The target is an HTH arsR-type domain-containing protein from Candidatus Woesearchaeota.

Target sequence: MQMSAKQTPKQTLASARHSPRMLAAFYKALGDEQRLAILRQLAQQGEQCICDIAHSLGRDQSVAYRHIRMLEAAGLVLTRKDGPYLLCRIAPGAKKHLEEPPCLKASRRR

Starting nanobody, numbered sequentially along the chain: DVQLQESGGGLVQAGGSLRLSCAASGSILSFYSVGWWRQAPGKEREFVARILSSGTTFLADSVKGRFTISIDSAENTLALQMNRLKPEDTAVYYCFASRSSQYWGQGTQVTVSS

Folding the sequences together gives this model.
Amino acid sequence: MQMSAKQTPKQTLASARHSPRMLAAFYKALGDEQRLAILRQLAQQGEQCICDIAHSLGRDQSVAYRHIRMLEAAGLVLTRKDGPYLLCRIAPGAKKHLEEPPCLKASRRR
Amino acid sequence: DVQLQESGGGLVQAGGSLRLSCAASGSILSFYSVGWWRQAPGKEREFVARILSSGTTFLADSVKGRFTISIDSAENTLALQMNRLKPEDTAVYYCFASRSSQYWGQGTQVTVSS
Repeated sequence: MQMSAKQTPKQTLASARHSPRMLAAFYKALGDEQRLAILRQLAQQGEQCICDIAHSLGRDQSVAYRHIRMLEAAGLVLTRKDGPYLLCRIAPGAKKHLEEPPCLKASRRR
Repeated sequence: DVQLQESGGGLVQAGGSLRLSCAASGSILSFYSVGWWRQAPGKEREFVARILSSGTTFLADSVKGRFTISIDSAENTLALQMNRLKPEDTAVYYCFASRSSQYWGQGTQVTVSS
């Protein structure tokens, strides 16, 4: 059960709000072309298995699994077992991180 | 080793319906995921629908409410019922199956005339 924040000795209560380690891990998880592609795919196509994600990326399932674990640890993806399958879906609120930053709008190319 | 064969494609007027079928050389229930992708001329192949062996289904936003995916275990086939077809649905439709490896059919043409 990982949705809870890393709280929280009392002496650090005010500083625990935005742990630099937690924030850095979050942005590191977003800072990858393939992980952004995974998030976009989950937002557009809904819940799917890791194997289907690997196929869409053109990568081995082990590579896709590693990406999913990083995204899950950052709270960007939720996973659940459905029988023998591990299903992945985009976490609530994570879609906002796929919006193009204003500073990048003029550089759309491709 | 696994062979997938699509059928049911053709020409239909806008607003019409088609039902695609995909036959597998082995048990279709041996796959954790089976589904359909499509490719229009000059475009990348895109996801249409998938169904897991558990019965859970996923559809692309562009086809929700119009397409239904199902498995007929007695016939050992995957089906895609396509209703209220639009010219934008014109594409080659590919059957897809996944387990330890991924398998694709050769495709069936669907053409929707206005």

All structures and binding effects here are computational predictions rather than experimental measurements.

The first candidate, S53→N in CDR2, is set against the starting design, and its predicted binding is indistinguishable. Serine only grazes the target's Y85, and asparagine only grazes the target's D82. The binder's R50 gains a hydrogen bond to the backbone of target E47, with no evident benefit. The starting design remains the baseline.

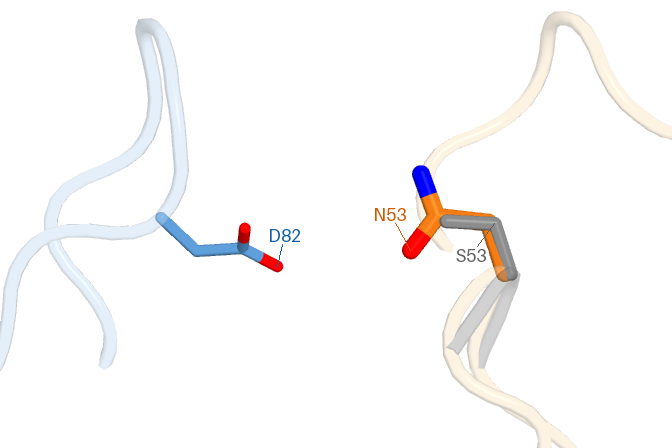
S53→N near target D82, with the old binder laid onto the new pose, the old side chain gray, the new one orange and target residues blue. Here and below, any dashes link polar atoms that lie close in one sampled model; only those that persist from model to model count as bonds in the text.

Carrying Y32→I in CDR1 and R50→K in CDR2, the binder is greatly improved in predicted binding. Y32 lay against target C49, C51 and Y85. In a shifted pose, isoleucine keeps C49 and Y85, leaves C51, and reaches the strand residues D82 and L87. Position 50 trades a salt bridge with target D52 for hydrogen bonds to the backbone of target Q45 and E47.

The binder's L52 also settles against target E47, and its S53 hydrogen-bonds to target D82. The gain may come from this broad rearrangement, and neither mutation can take the credit alone. Both enter the baseline.

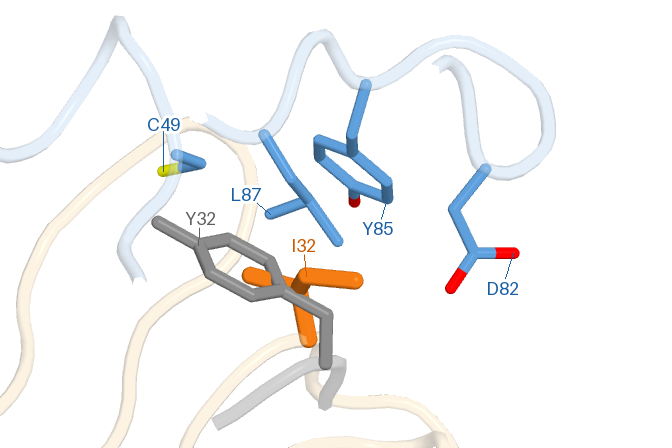
Y32→I with target C49, D82, Y85 and L87, the old binder laid onto the new pose.

The calculations indicate that S54→N with F58→N, both in CDR2, is neutral toward complex formation. Position 54 stays peripheral, brushing target R80 before and both E47 and R80 after. F58 rested on the target's loop at G46 and E47, whereas asparagine rests on neighboring Q45. The ring seems dispensable in this setting, but the baseline is kept.

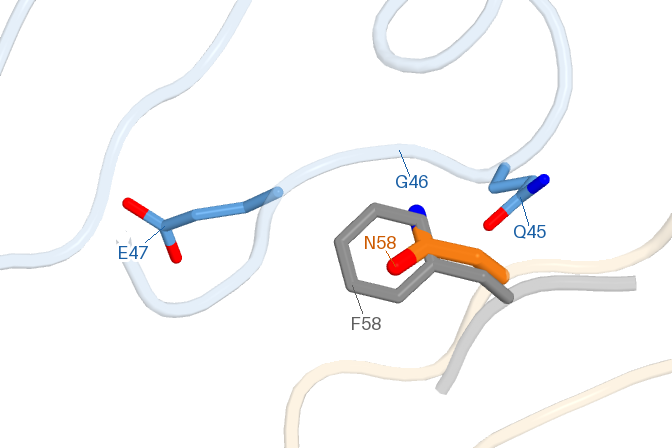
F58→N beside target Q45, G46 and E47.

Set against the baseline, the variant with S54→Y and F58→E is predicted to bind far more weakly. No reliable pose emerges, so we can reason only from the old contacts. Glutamate would bring a negative charge near the target's E47, and tyrosine would add bulk where serine just reached target R80. Either could be responsible, and both are dropped.

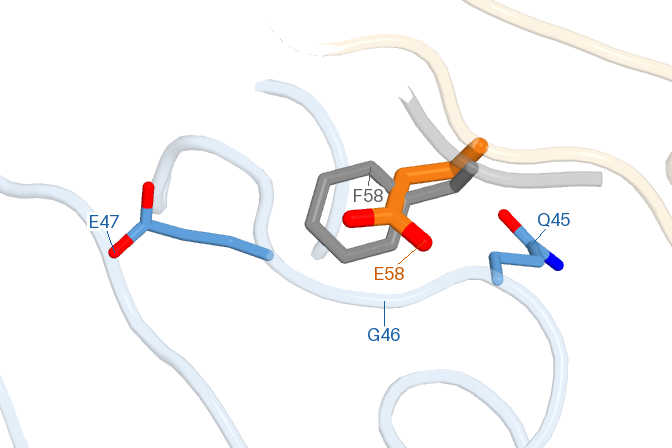
F58→E with target Q45, G46 and E47.

With I32→V and the CDR3 mutation Q102→A, the binder is severely impaired in modelled binding, and it cannot be placed on the target with confidence. I32 touched target C49, D82, Y85 and L87, while Q102 hydrogen-bonded to target D52 and H55. Valine has less reach and alanine has no polar group, so both sets of contacts may suffer. The baseline stands.

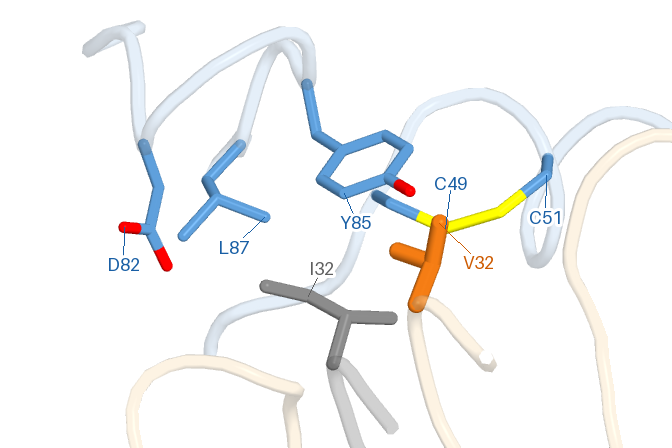
I32→V with target C49, C51, D82, Y85 and L87.

According to the calculations, S53→R favors complex formation. The serine's hydrogen bond to target D82 becomes a salt bridge, although the binder's I32 loses its contact with that aspartate. A long, positively charged side chain is a natural partner for a carboxylate, and this pairing probably explains the gain. R53 joins the baseline.

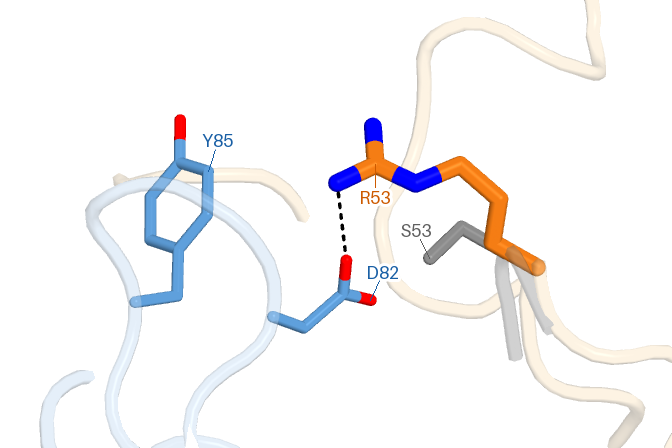
S53→R with target D82 and Y85.

The Q102→G variant is compared with this baseline, and its predicted binding is inferior. Glutamine lay against H55 on the target's helix and hydrogen-bonded to both H55 and D52, whereas glycine makes no lasting contact. Because this mutation comes alone, it suggests that Q102 really contributes, and that its loss was part of the problem when alanine replaced it. Q102 stays.

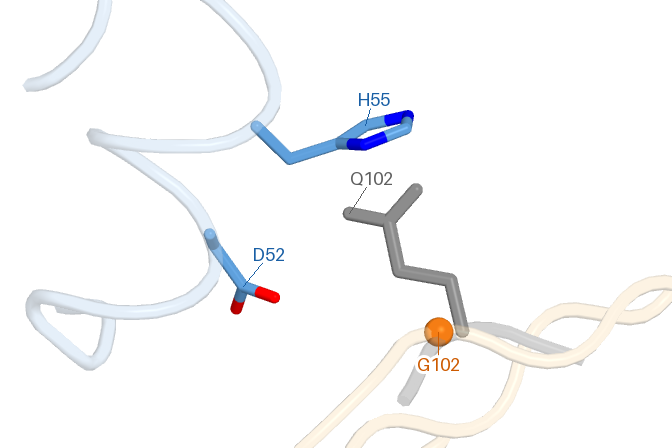
Q102→G with target D52 and H55.

Bearing L52→P in CDR2 and F96→P in CDR3, the binder is much poorer in predicted binding, with no dependable pose. The binder's L52 had leaned on target E47, and F96 only skimmed target D52. Proline restricts the backbone and removes its amide hydrogen, so distorted loops could matter as much as lost contacts. Neither mutation is kept.

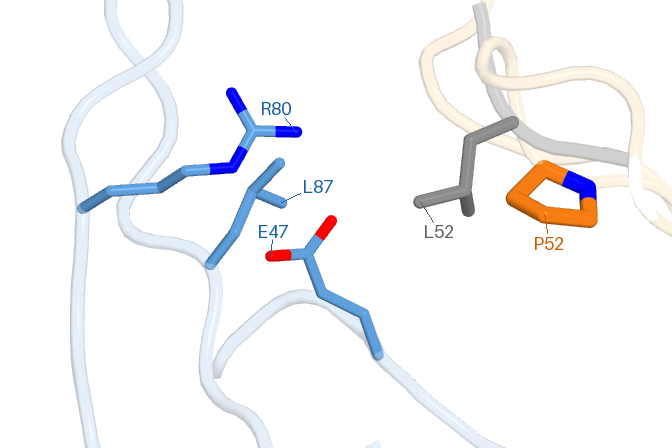
L52→P with target E47, R80 and L87.

The calculations find F96→K with S98→I, both in CDR3, neutral toward complex formation. Lysine turns a marginal contact with target D52 into a salt bridge, while isoleucine replaces the serine's hydrogen bond to D52 with simple packing. The binder's I32 also regains target D82, and the backbone of its R99 hydrogen-bonds to target Y85. These gains may just offset the lost serine bond. The baseline does not change.

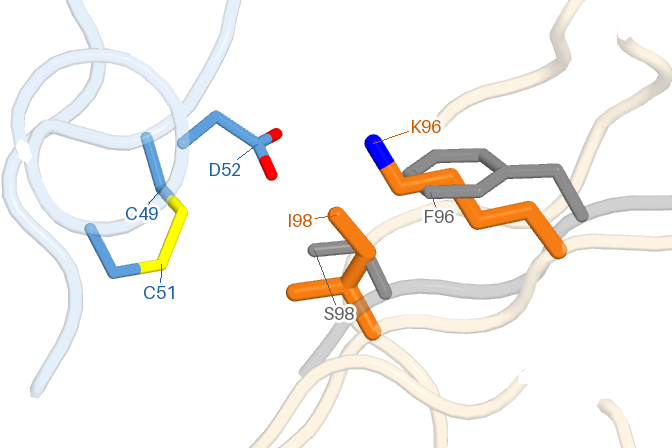
F96→K and S98→I with target C49, C51 and D52.

The variant combining I32→Y and F58→Y is set against the baseline, and its computed binding is superior. In the baseline, I32 rests on target Y85 and L87. Tyrosine keeps these, extends to Q48, C49 and D52, and hydrogen-bonds to D52 and the backbone of C49. Y58 retains the contacts with target G46 and E47 and adds Q45.

Position 32 thus returns to its original residue, now with hydrogen bonds it lacked at the start, perhaps because the pose has changed. The two contributions cannot be separated, and both tyrosines are carried forward.

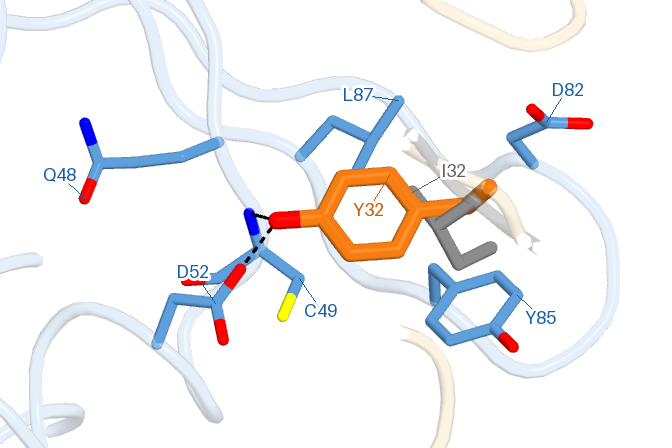
I32→Y with target Q48, C49, D52, D82, Y85 and L87.

Carrying R99→P in CDR3, the binder is strongly impaired in predicted binding. Arginine made only glancing contact with target C51 and Y85, and proline does no more with target D52. The larger change is at the binder's Y32, which loses its hold on D52 and its hydrogen bond to the backbone of target C49. Proline plausibly reshapes CDR3 and disturbs the neighboring CDR1, so R99 is retained.

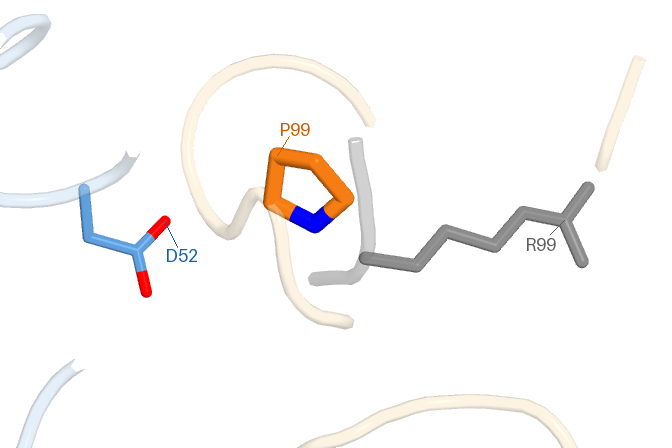
R99→P near target D52, the old binder laid onto the new pose.

The calculations indicate that S98→T strongly disfavors complex formation. Serine hydrogen-bonds to target D52, but threonine merely sits against it, perhaps because the added methyl group turns the hydroxyl away. Isoleucine also lost this bond without an overall penalty, but it came with K96 as a new partner for D52, and on an earlier baseline. S98 stays.

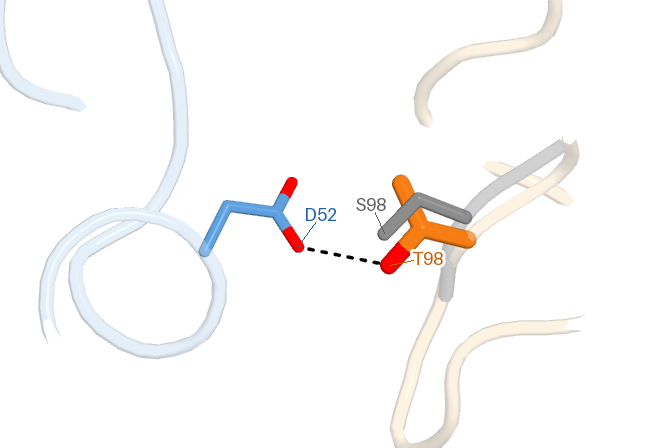
S98→T beside target D52.

Against the baseline, the variant with Y32→F and Y58→N has far inferior predicted binding and no convincing pose. Phenylalanine lacks the hydroxyl available for Y32's hydrogen bonds to target D52 and the C49 backbone. Asparagine removes the ring that covered target Q45, G46 and E47. Its earlier tolerance at position 58 casts suspicion on Y32→F, though the surroundings have since changed. Both mutations are discarded.

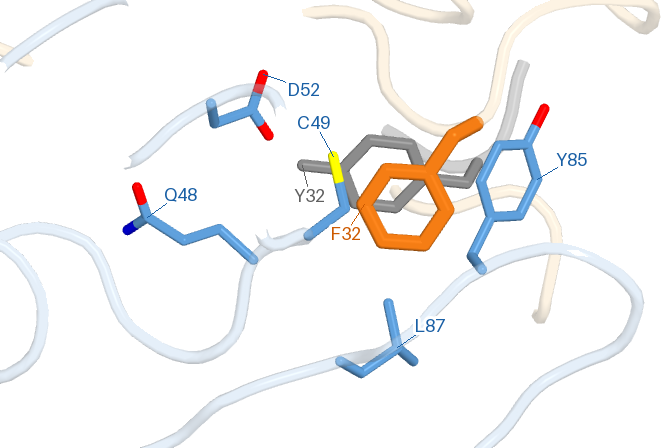
Y32→F with target Q48, C49, D52, Y85 and L87.

With R53→Y, the binder is impaired in modelled binding. Tyrosine lies against target D82 and hydrogen-bonds to it, but the salt bridge is gone, and the binder's Y32 loses touch with target Q48. Serine, asparagine and tyrosine are all uncharged, so the advantage of arginine here probably lies in its charge. R53 is kept.

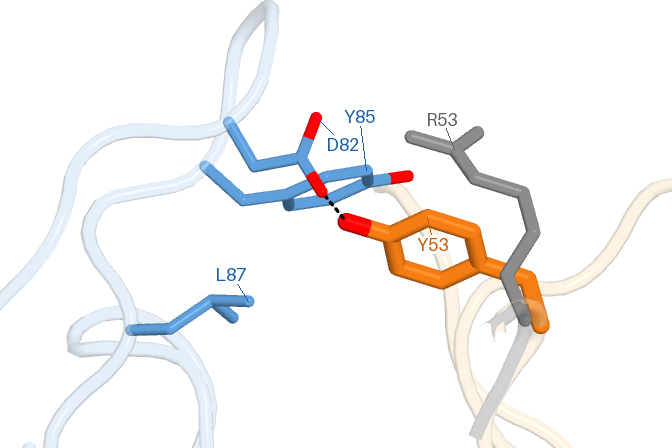
R53→Y with target D82, Y85 and L87.

The calculations show S30→G with Y32→F, both in CDR1, strongly disfavoring complex formation. S30 had no steady contact, and glycine only brushes target Y85, which the binder's R99 now also lies against. F32 preserves the tyrosine's packing with target Q48, C49, D52, Y85 and L87, yet makes none of its hydrogen bonds. This points to the missing hydroxyl, although glycine may also loosen the loop. The baseline holds.

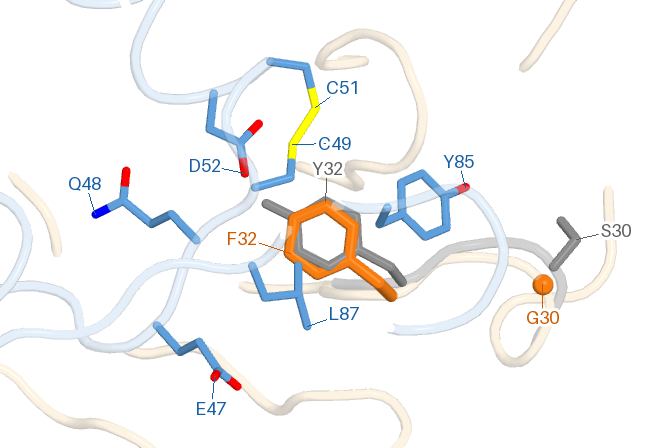
S30→G and Y32→F with target E47, Q48, C49, C51, D52, Y85 and L87.

The S98→Y variant is set against the baseline, and its predicted binding is far inferior. The modelling settles on no trustworthy pose. Tyrosine still has a hydroxyl, but at the end of a large ring, probably too far out to reproduce the serine's hydrogen bond to target D52. The ring may also crowd the site. Serine remains.

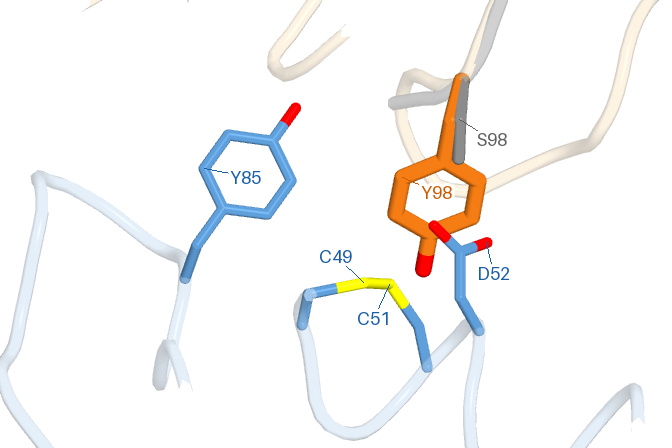
S98→Y with target C49, C51, D52 and Y85, the variant laid onto the earlier design's pose.

Carrying Q102→T, the binder is greatly impaired in predicted binding. The short, branched threonine only grazes target D52 and loses the glutamine's bonds to D52 and H55. The pose shifts, and the binder's S98 also loses its hydrogen bond to D52. That secondary loss may explain why threonine costs more than glycine did, although the baselines differ. The mutation is not adopted.

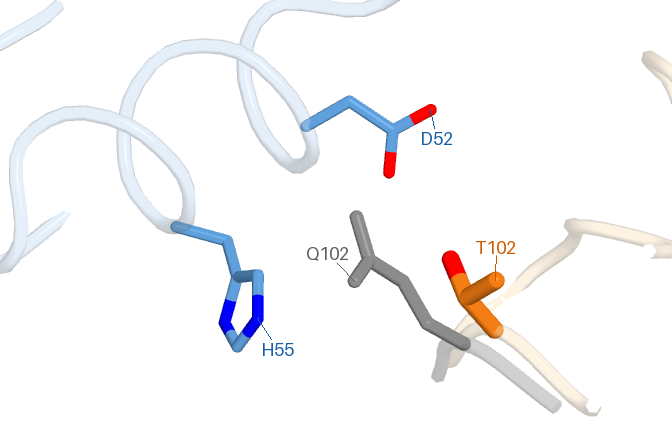
Q102→T with target D52 and H55.

The best design overall is therefore the baseline established by I32→Y and F58→Y. It differs from the start by R50→K, S53→R and F58→Y. Its predicted binding is far better than that of the starting nanobody, and its modelled interface is moderately confident.

Final sequence: DVQLQESGGGLVQAGGSLRLSCAASGSILSFYSVGWWRQAPGKEREFVAKILRSGTTYLADSVKGRFTISIDSAENTLALQMNRLKPEDTAVYYCFASRSSQYWGQGTQVTVSS

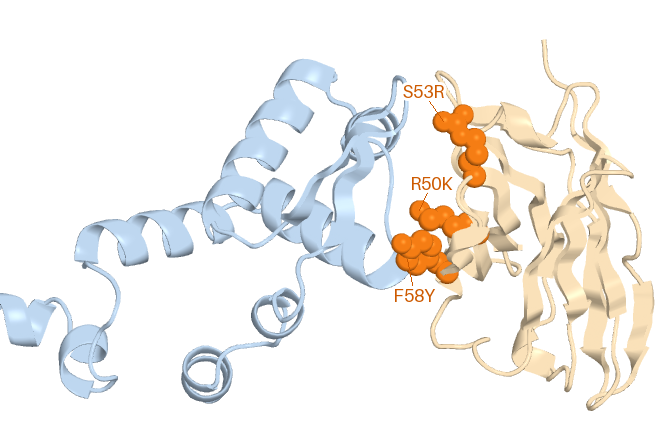
The final complex, with the target pale blue, the binder pale orange and the side chains that differ from the start as orange spheres.

For this target, the predictions favor a binder that surrounds D52 with hydrogen-bonding groups. Tyrosine at binder position 32 supplies one while also bonding to the backbone of target C49 and covering Q48, Y85 and L87. Position 98 favors a small serine, and position 102 a glutamine long enough to engage both D52 and H55. The target's other key carboxylate, D82, is best met by a positive charge, here arginine at position 53.

Along the target's Q45 to E47 stretch, the preferred design uses K50 for backbone hydrogen bonds, L52 and Y58 for packing, and framework W37 and F47 against Q45. The evidence is less direct here, since positions 50, 52 and 58 changed only alongside others and the framework residues were never varied.

The predictions argue against proline at 99, threonine or tyrosine at 98, shorter side chains at 102 and loss of the charge at 53. From paired mutations, they also caution against phenylalanine or valine at 32, proline at 52 or 96, and tyrosine at 54 combined with glutamate at 58.